# Substitutions in a minibinder against an SGNH hydrolase-type esterase

The target was an SGNH hydrolase-type esterase domain-containing protein from the Telluria group.

Target sequence: MLFLGDSITEGWPKAEWDSHFGRFKAANFGIGGDHTGNMLWRLQNGAMDKLRPKVVVLLIGTNNFGLCGESPAQVYTGIQSVVASLRQLYPDAKILLNAVLPVEQQPDHPRRTNVAALNRQVATLDDGKRVFYRDYGPIFLQPDGTISPQTMPDFLHLTPGAYRSWGDALQPDIARLLN

Starting minibinder: QDYSGLNLKEIQEEMEKIKVSIKKAMKRYFEDDDDNEEIIKEIKSLLRQMNILLALERKLKNQ

Structure prediction before any mutation:
């Protein structure tokens, strides 16, 4: 099992990682600062050719907004290309395609709107066979739509408790795809 | 890793060196069942170096 992403994927605390994914011998290839362009390079240049994952857990795109200044449509094109490259490289793997997580404390922040617009497009990549879209974003929201500092101290990166909640939601979805 | 002052050709040469190193480390990862965590850390370090070089290449191509 292979996890691909950025600092949010890289940031899994060891305790939560081992308790949720240790039995699957999951490999964490999250790299801080990654955007879809970085990931495409390694998929298209032979860096990942030797792996044979049954499931790929993918979360990528927030840095396309934050570091590259891309529009939702540009970020979607990048994610679509990553998914296509994974399908070509790992034709028998199932892809658990995560919606980009909500960021910023307030629900009316422009980044929240951009993330929502992106995720409406990303959801269309779910084919019910090899690509399975899941939106875990609601886990990280208060009832009023805000993000608590107890969930994301900087309104982007997760606390250990937020990772535990995410891991608890991921496990049944991963188990279903491994069957 | 300080790549300041390199021109586009020098950046691309360095990218090729790092690409070879990534492929060698990935081959070791695939062949070694007992030490995956340490090899993953090595691969990630090389991937971060490549990310820096890719950003520099893009910047120089846009000049």
């Amino acid at each position: 099992m292979l996890f691909l992403g950025d600092s949010i994927t890289e940031g899994w605390p060891k305790a939560e990682w081992d308790s949720h994914f240790g039995r699957f011998k999951a490999a964490n290839f999250g790299i801080g600062g990654d955007h879809t362009g970085n990931m495409l390079w390694r998929l298209q240049n032979g860096a990942m050719d030797k792996l044979r994952p049954k499931v790929v857990v993918l979360l990528i795109g927030t840095n396309n907004f934050g570091l590259c200044g891309e529009s939702p449509a540009q970020v979607y094109t990048g994610i679509q290309s990553v998914v296509a490259s994974l399908r070509q490289l790992y034709p028998d793997a199932k892809i658990l395609l995560n919606a980009v997580l909500p960021v910023e404390q307030q629900p009316d922040h422009p980044r929240r709107t951009n993330v929502a617009a992106l995720n409406r497009q990303v959801a269309t990549l779910d084919d019910g066979k090899r690509v399975f879209y899941r939106d875990y974003g609601p886990i990280f929201l208060q009832p009023d739509g805000t993000i608590s500092p107890q969930t994301m101290p900087d309104f982007l990166h997760l606390t250990p408790g937020a990772y535990r909640s995410w891991g608890d939601a991921l496990q049944p979805d991963i188990a279903r795809l491994l069957n | 890793q300080d790549y300041s002052g390199l021109n586009l050709k020098e950046i691309q040469e360095e990218m090729e060196k790092i690409k070879v190193s990534i492929k060698k480390a990935m081959k070791r990862y695939f062949e070694d069942d007992d030490d995956n965590e340490e090899i993953i850390k090595e691969i990630k370090s090389l991937l971060r170096q490549m990310n820096i070089l890719l950003a520099l290449e893009r910047k120089l191509k846009n000049q």

All structures and binding outcomes described here were computed, and none was measured.

## Trial 1: F30Y+I43K

With F30Y+I43K, the binder was predicted to bind far more weakly than the starting design. Its F30, on helix 1, had rested against target K50, and its I43, on helix 2, against target F29. The variant could not be placed reliably on the target. A charge beside an aromatic ring may have been costly, but neither substitution was tested alone. The starting sequence remained the working design.

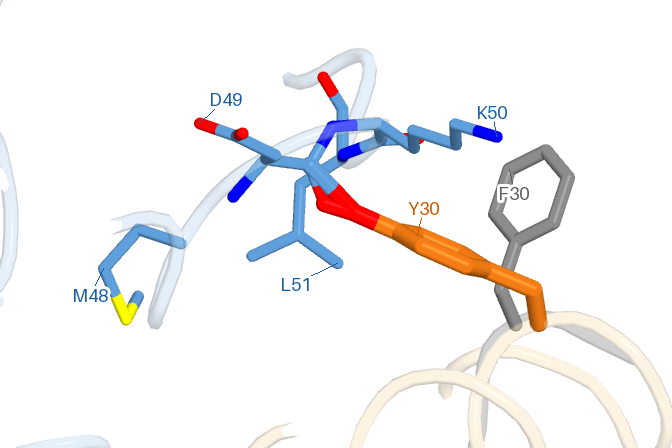
F30Y near target M48, D49, K50 and L51, with the old side chain gray, the new one orange and target residues blue. Only one of the repeated predictions is pictured each time, with dashes for its possible hydrogen bonds; the text follows the consensus of the predictions, so the two can differ.

## Trial 2: I22A+I40Q

I22A+I40Q was far inferior by the score and was discarded. On helix 1, binder I22 had touched target W41 and A47, whereas alanine held no steady contact. On helix 2, Q40 kept the contact with target F29 and added a hydrogen bond to the backbone of target N28. That bond apparently could not offset the loss of nonpolar surface.

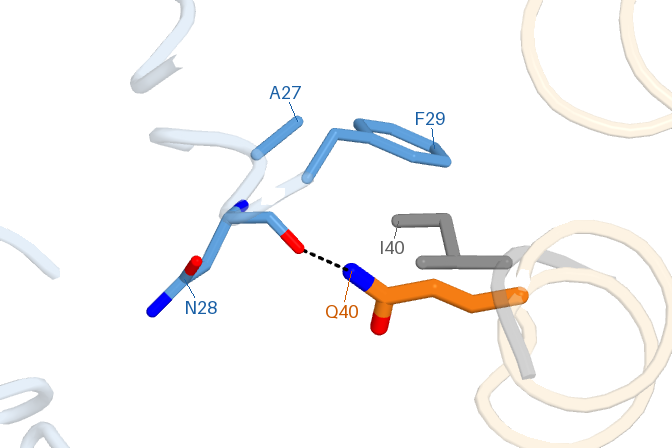
I40Q with target A27, N28 and F29.

## Trial 3: F30A+M50S

F30A+M50S was expected to enhance affinity, and the variant became the working design. Both smaller side chains kept their partners: binder A30 still met target K50, and S50, on helix 2, still met target W41. Binder Y29 also gained contact with target F29. Removing bulk may have let the helices settle more favorably, although the credit belonged to the pair.

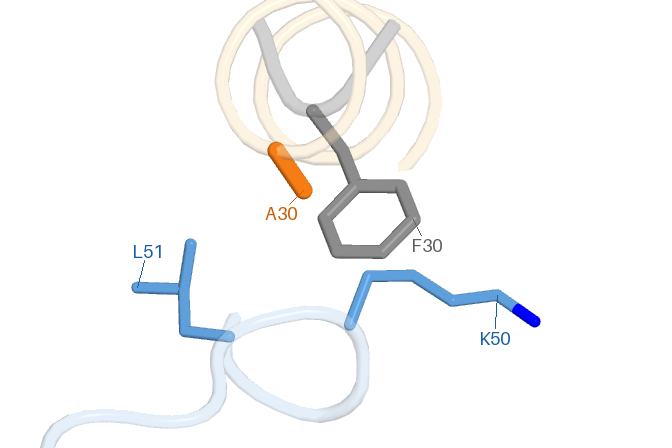
F30A beside target K50 and L51.

## Trial 4: I22Q+Y29L

Predicted affinity fell sharply with I22Q+Y29L, so neither helix 1 substitution was kept. Binder Q22 retained target A47 but lost W41, while L29 touched target F29 and L51 as the tyrosine had. Binder K44 and N51 lost hydrogen bonds to target N28 and N38, respectively, although K44 gained a salt bridge to target E10. These changes on helix 2 suggested a wider shift in the fit.

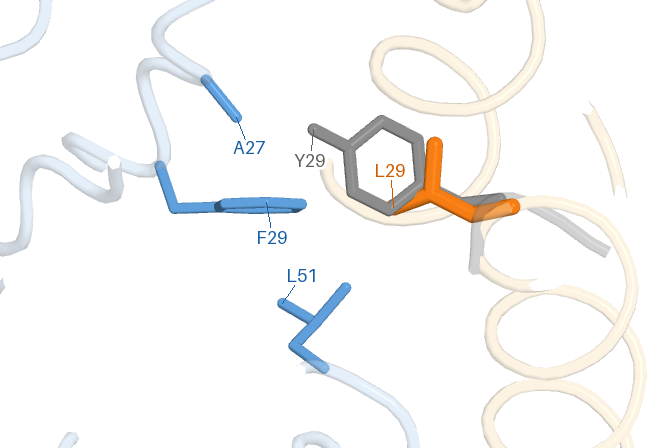
Y29L among target A27, F29 and L51.

## Trial 5: M26V+L54F

M26V+L54F was about level with the working design by the score and was not adopted. On helix 1, the shorter V26 kept target M48 and L51 but no longer reached F29. On helix 2, F54 added target G37 to the existing W41 contact. Binder Y29 and K44 also left target F29 while new contacts formed elsewhere, so gains and losses may have cancelled.

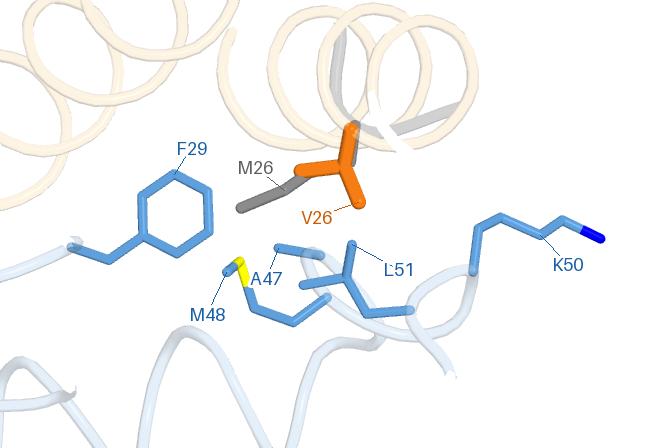
M26V with target F29, A47, M48, K50 and L51.

## Trial 6: L47Y+R48K

L47Y+R48K, both on helix 2, left predicted affinity essentially unchanged, and the working design stood. Binder Y47 kept leucine's contacts with target I31 and R42, reached F29 and hydrogen-bonded to the backbone of G46. Binder K48 preserved the salt bridge to target E10, as its positive charge allowed. There was evidently room for a ring at position 47, but the extra contacts brought no net benefit here.

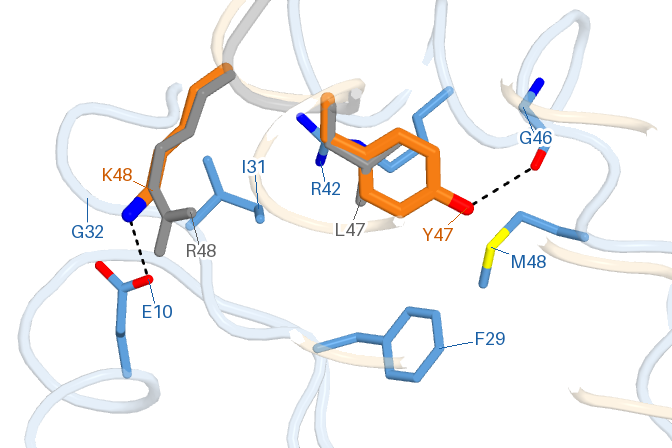
L47Y+R48K with target E10, F29, I31, R42 and G46.

## Trial 7: I22S+E37S

The I22S+E37S variant was predicted to bind more weakly and was set aside. Binder S22 touched target A47 but not W41, and binder K19 also left W41. On helix 2, replacing E37 removed a salt bridge to target K14. Thinner cover of the tryptophan, the missing charge pair, or both could have contributed.

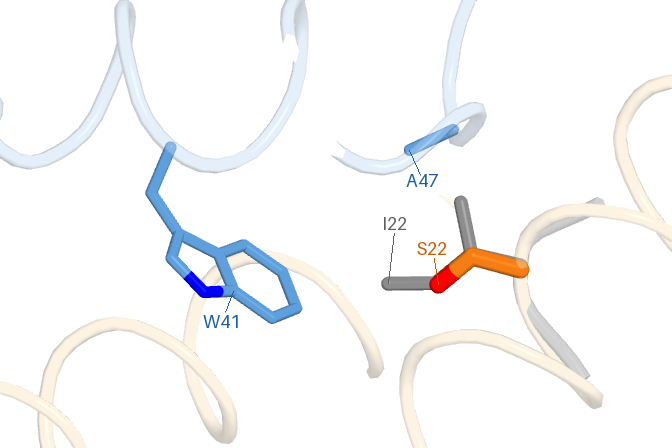
I22S beside target W41 and A47.

## Trial 8: I22T+I40R

By the score, I22T+I40R was comparable to the working design, which was retained. Binder T22 kept only target A47, and R40 stayed against target F29 while losing A27. The contact of binder K19 with target W41 and the salt bridge from binder E37 to target K14 disappeared again. Since trial 7 shared these losses, the contacts did not explain the different outcomes.

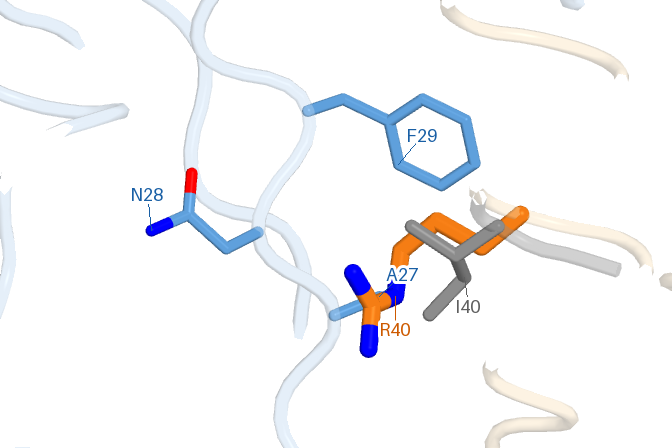
I40R near target A27, N28 and F29.

## Trial 9: R48P+L54F

R48P+L54F was expected to reduce affinity greatly and was rejected. Binder R48 had paired with target E10, and L54 had leaned on target W41, but the variant gave no dependable model of the complex. Proline was the likelier cause, since L54F had been tolerated in trial 5. It removed the positive charge and lacked the backbone NH that normally supports a helix.

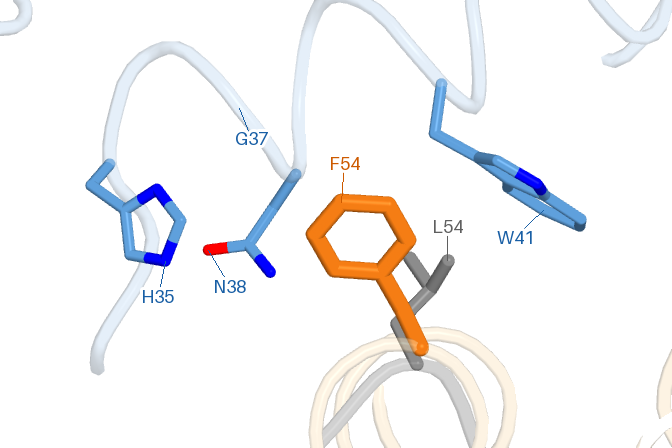
L54F with target H35, G37, N38 and W41.

## Trial 10: I22Q+L47F

The binder carrying I22Q+L47F was predicted to bind more tightly and became the working design. Its F47 kept target I31 and R42 and extended to A47 and M48. Its Q22 again held target A47 and gave up W41, but binder I18 now touched that tryptophan. The larger ring plausibly filled a mostly nonpolar patch more fully than leucine, though its effect was not isolated. I22Q had also been part of a large loss in trial 4, a reminder that one pairing cannot settle a substitution's worth.

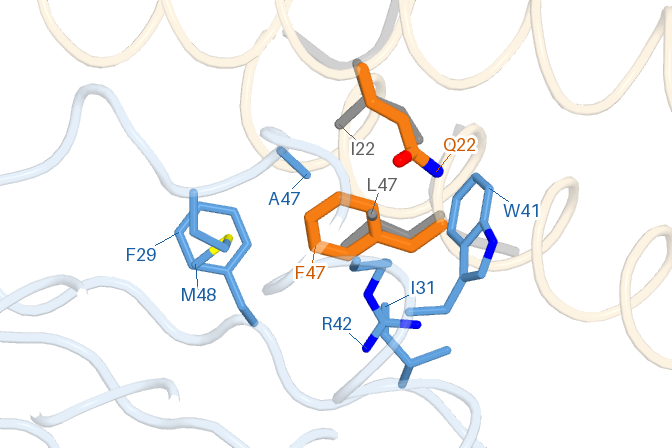
I22Q+L47F among target F29, I31, W41, R42, A47 and M48.

## Trial 11: M26R+F47Y

M26R+F47Y proved far inferior by the score to the new working design and was dropped. Binder R26 kept target A47, M48 and L51 but lost F29. Binder Y47 exchanged target M48 for F29 and hydrogen-bonded to the backbone of target A47. Because tyrosine had been tolerated in trial 6, suspicion fell mainly on the arginine's charge among nonpolar side chains.

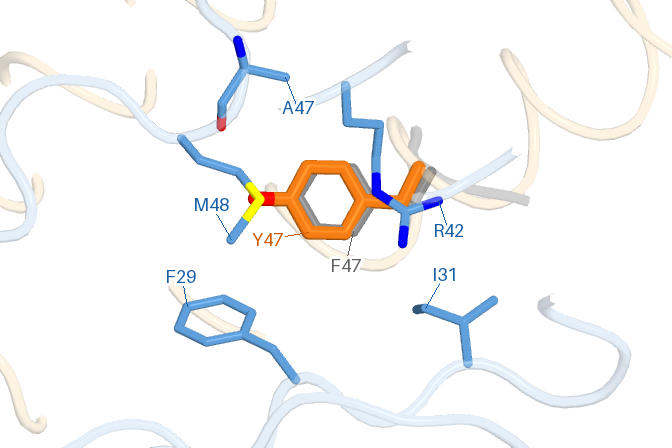
F47Y with target F29, I31, R42, A47 and M48.

## Trial 12: K27R+K44R

No appreciable change in affinity was predicted for K27R+K44R, and it was not carried forward. On helix 1, either side chain at position 27 only grazed target K50. On helix 2, R44 reproduced lysine's hydrogen bond to the backbone of target N28 and its contacts with F29 and I31. The two long, basic residues appeared interchangeable here.

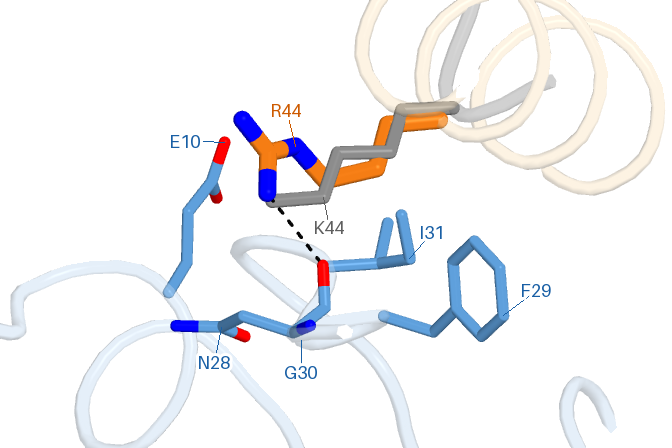
K44R near target E10, N28, F29, G30 and I31.

## Trial 13: I18M+L54F

I18M+L54F was neither clearly superior nor inferior by the score, leaving the working design in place. Binder M18, on helix 1, met target W41 as isoleucine had. Binder F54 kept W41 and spread onto target H35 and G37. As in trial 5, a broader footprint at position 54 came with no evident advantage.

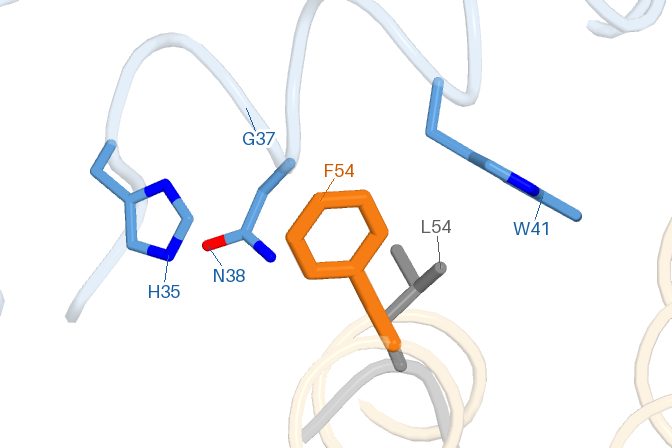
L54F beside target H35, G37, N38 and W41.

## Trial 14: K19H+M26Q

Weaker binding was predicted for K19H+M26Q, and the pair was discarded. On helix 1, binder K19 had lain against target W41 and hydrogen-bonded to N45, whereas histidine touched only G46. Binder Q26 formed hydrogen bonds to the backbone of target A47, D49 and K50 but lost F29. Polar groups must shed water to form such bonds, so these may have been poor compensation for the lost packing.

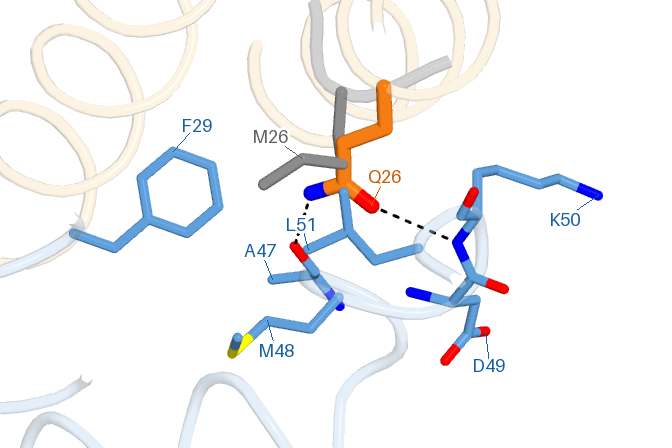
M26Q with target F29, A47, M48, D49, K50 and L51.

## Trial 15: M15S+K19Q

M15S+K19Q was expected to reduce affinity and was not kept. On helix 1, serine lost the contact that M15 had made with target W41. Binder Q19 still touched target W41 and N45 but lacked the hydrogen bond to N45. Binder K44 also lost its hold on target N28 and F29. The decline may have reflected several of these losses together.

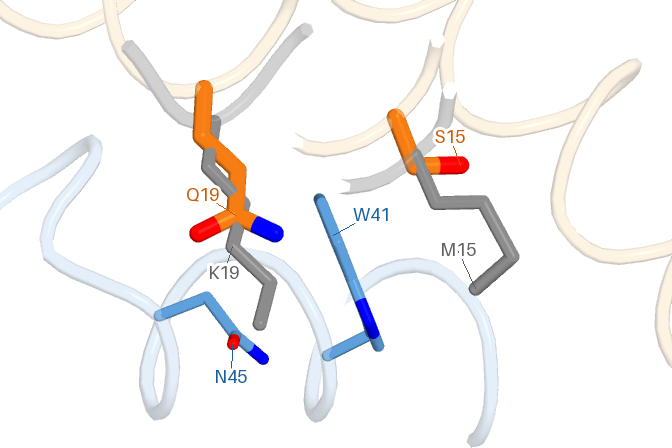
M15S+K19Q beside target W41 and N45.

## Trial 16: K19R+I43V

K19R+I43V was predicted to bind about as tightly as the working design, which stayed unchanged. Binder R19 touched target W41 and N45 without the hydrogen bond, and V43 still reached target F29. Binder I18 lost its contact with W41. Neither that contact nor the bond to N45 therefore seemed essential.

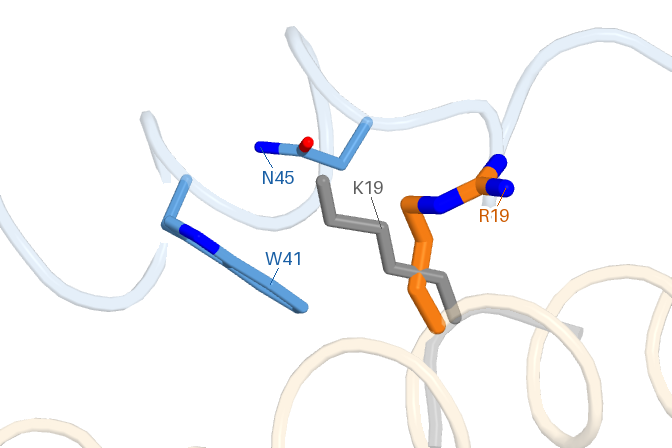
K19R with target W41 and N45.

## Trial 17: K23Y+N36P

K23Y+N36P made little difference by the score and was not adopted. On helix 1, K23 had touched target G46, while tyrosine met K50 instead. Binder position 36 made no lasting target contact in either form. It lay near the start of helix 2, where proline is generally easier to accommodate than in mid-helix.

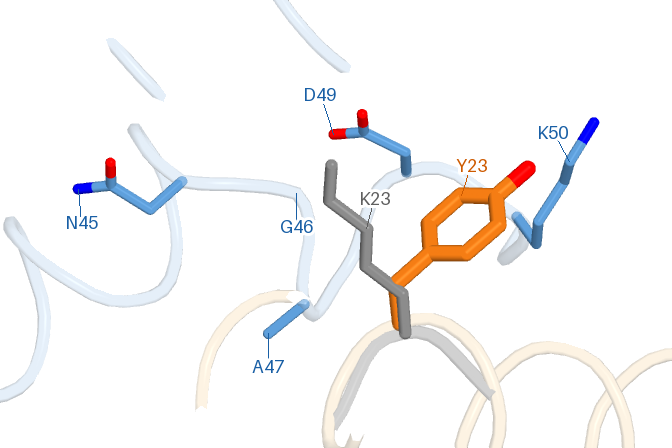
K23Y near target N45, G46, A47, D49 and K50.

## The design with I22Q+F30A+L47F+M50S

The best design overall came from trial 10 and included the substitutions of trial 3. It was far superior to the start by the score, and its interface was predicted with confidence.

Final sequence: QDYSGLNLKEIQEEMEKIKVSQKKAMKRYAEDDDDNEEIIKEIKSLFRQSNILLALERKLKNQ

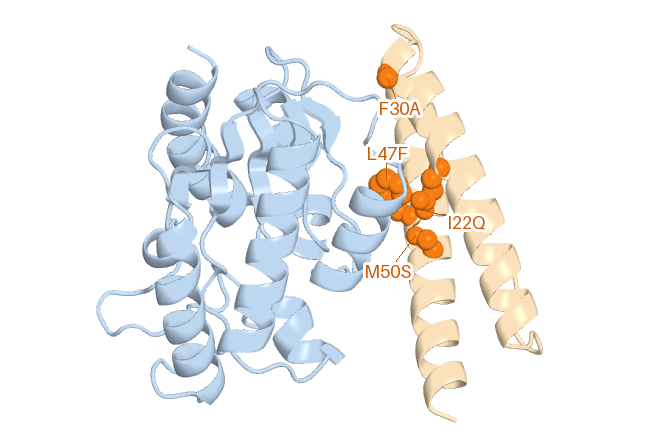
The final complex, with the target pale blue, the binder pale orange and side chains that differ from the start as orange spheres.

## What the target wanted from a binder

The predictions favored a nonpolar center over target F29, I31, A47, M48 and L51, covered by binder M26, Y29, I40, I43 and F47. Phenylalanine at 47, methionine at 26 and tyrosine at 29 were the best-supported choices, with valine tolerated at 26 or 43. A second cluster, binder M15, I18, K19, S50 and L54, surrounded target W41. There the predictions favored keeping methionine at 15 and a long, basic side chain at 19. Small residues sufficed at binder positions 30 and 50, and glutamine suited 22 when accompanied by F47.

Polar contacts completed the modelled interface. Binder R48 and E37 paired with target E10 and K14, binder K44 bonded to the backbone of target N28, and binder N51 bonded to target D34 and R42. Either lysine or arginine served at 44 and 48.

The predictions disfavored variants with arginine or glutamine at binder position 26, lysine at 43, leucine at 29, alanine or serine at 22, or proline at 48. Added hydrogen bonds did not by themselves signal improvement. Because every trial changed two residues, each of these preferences remained an inference from paired substitutions.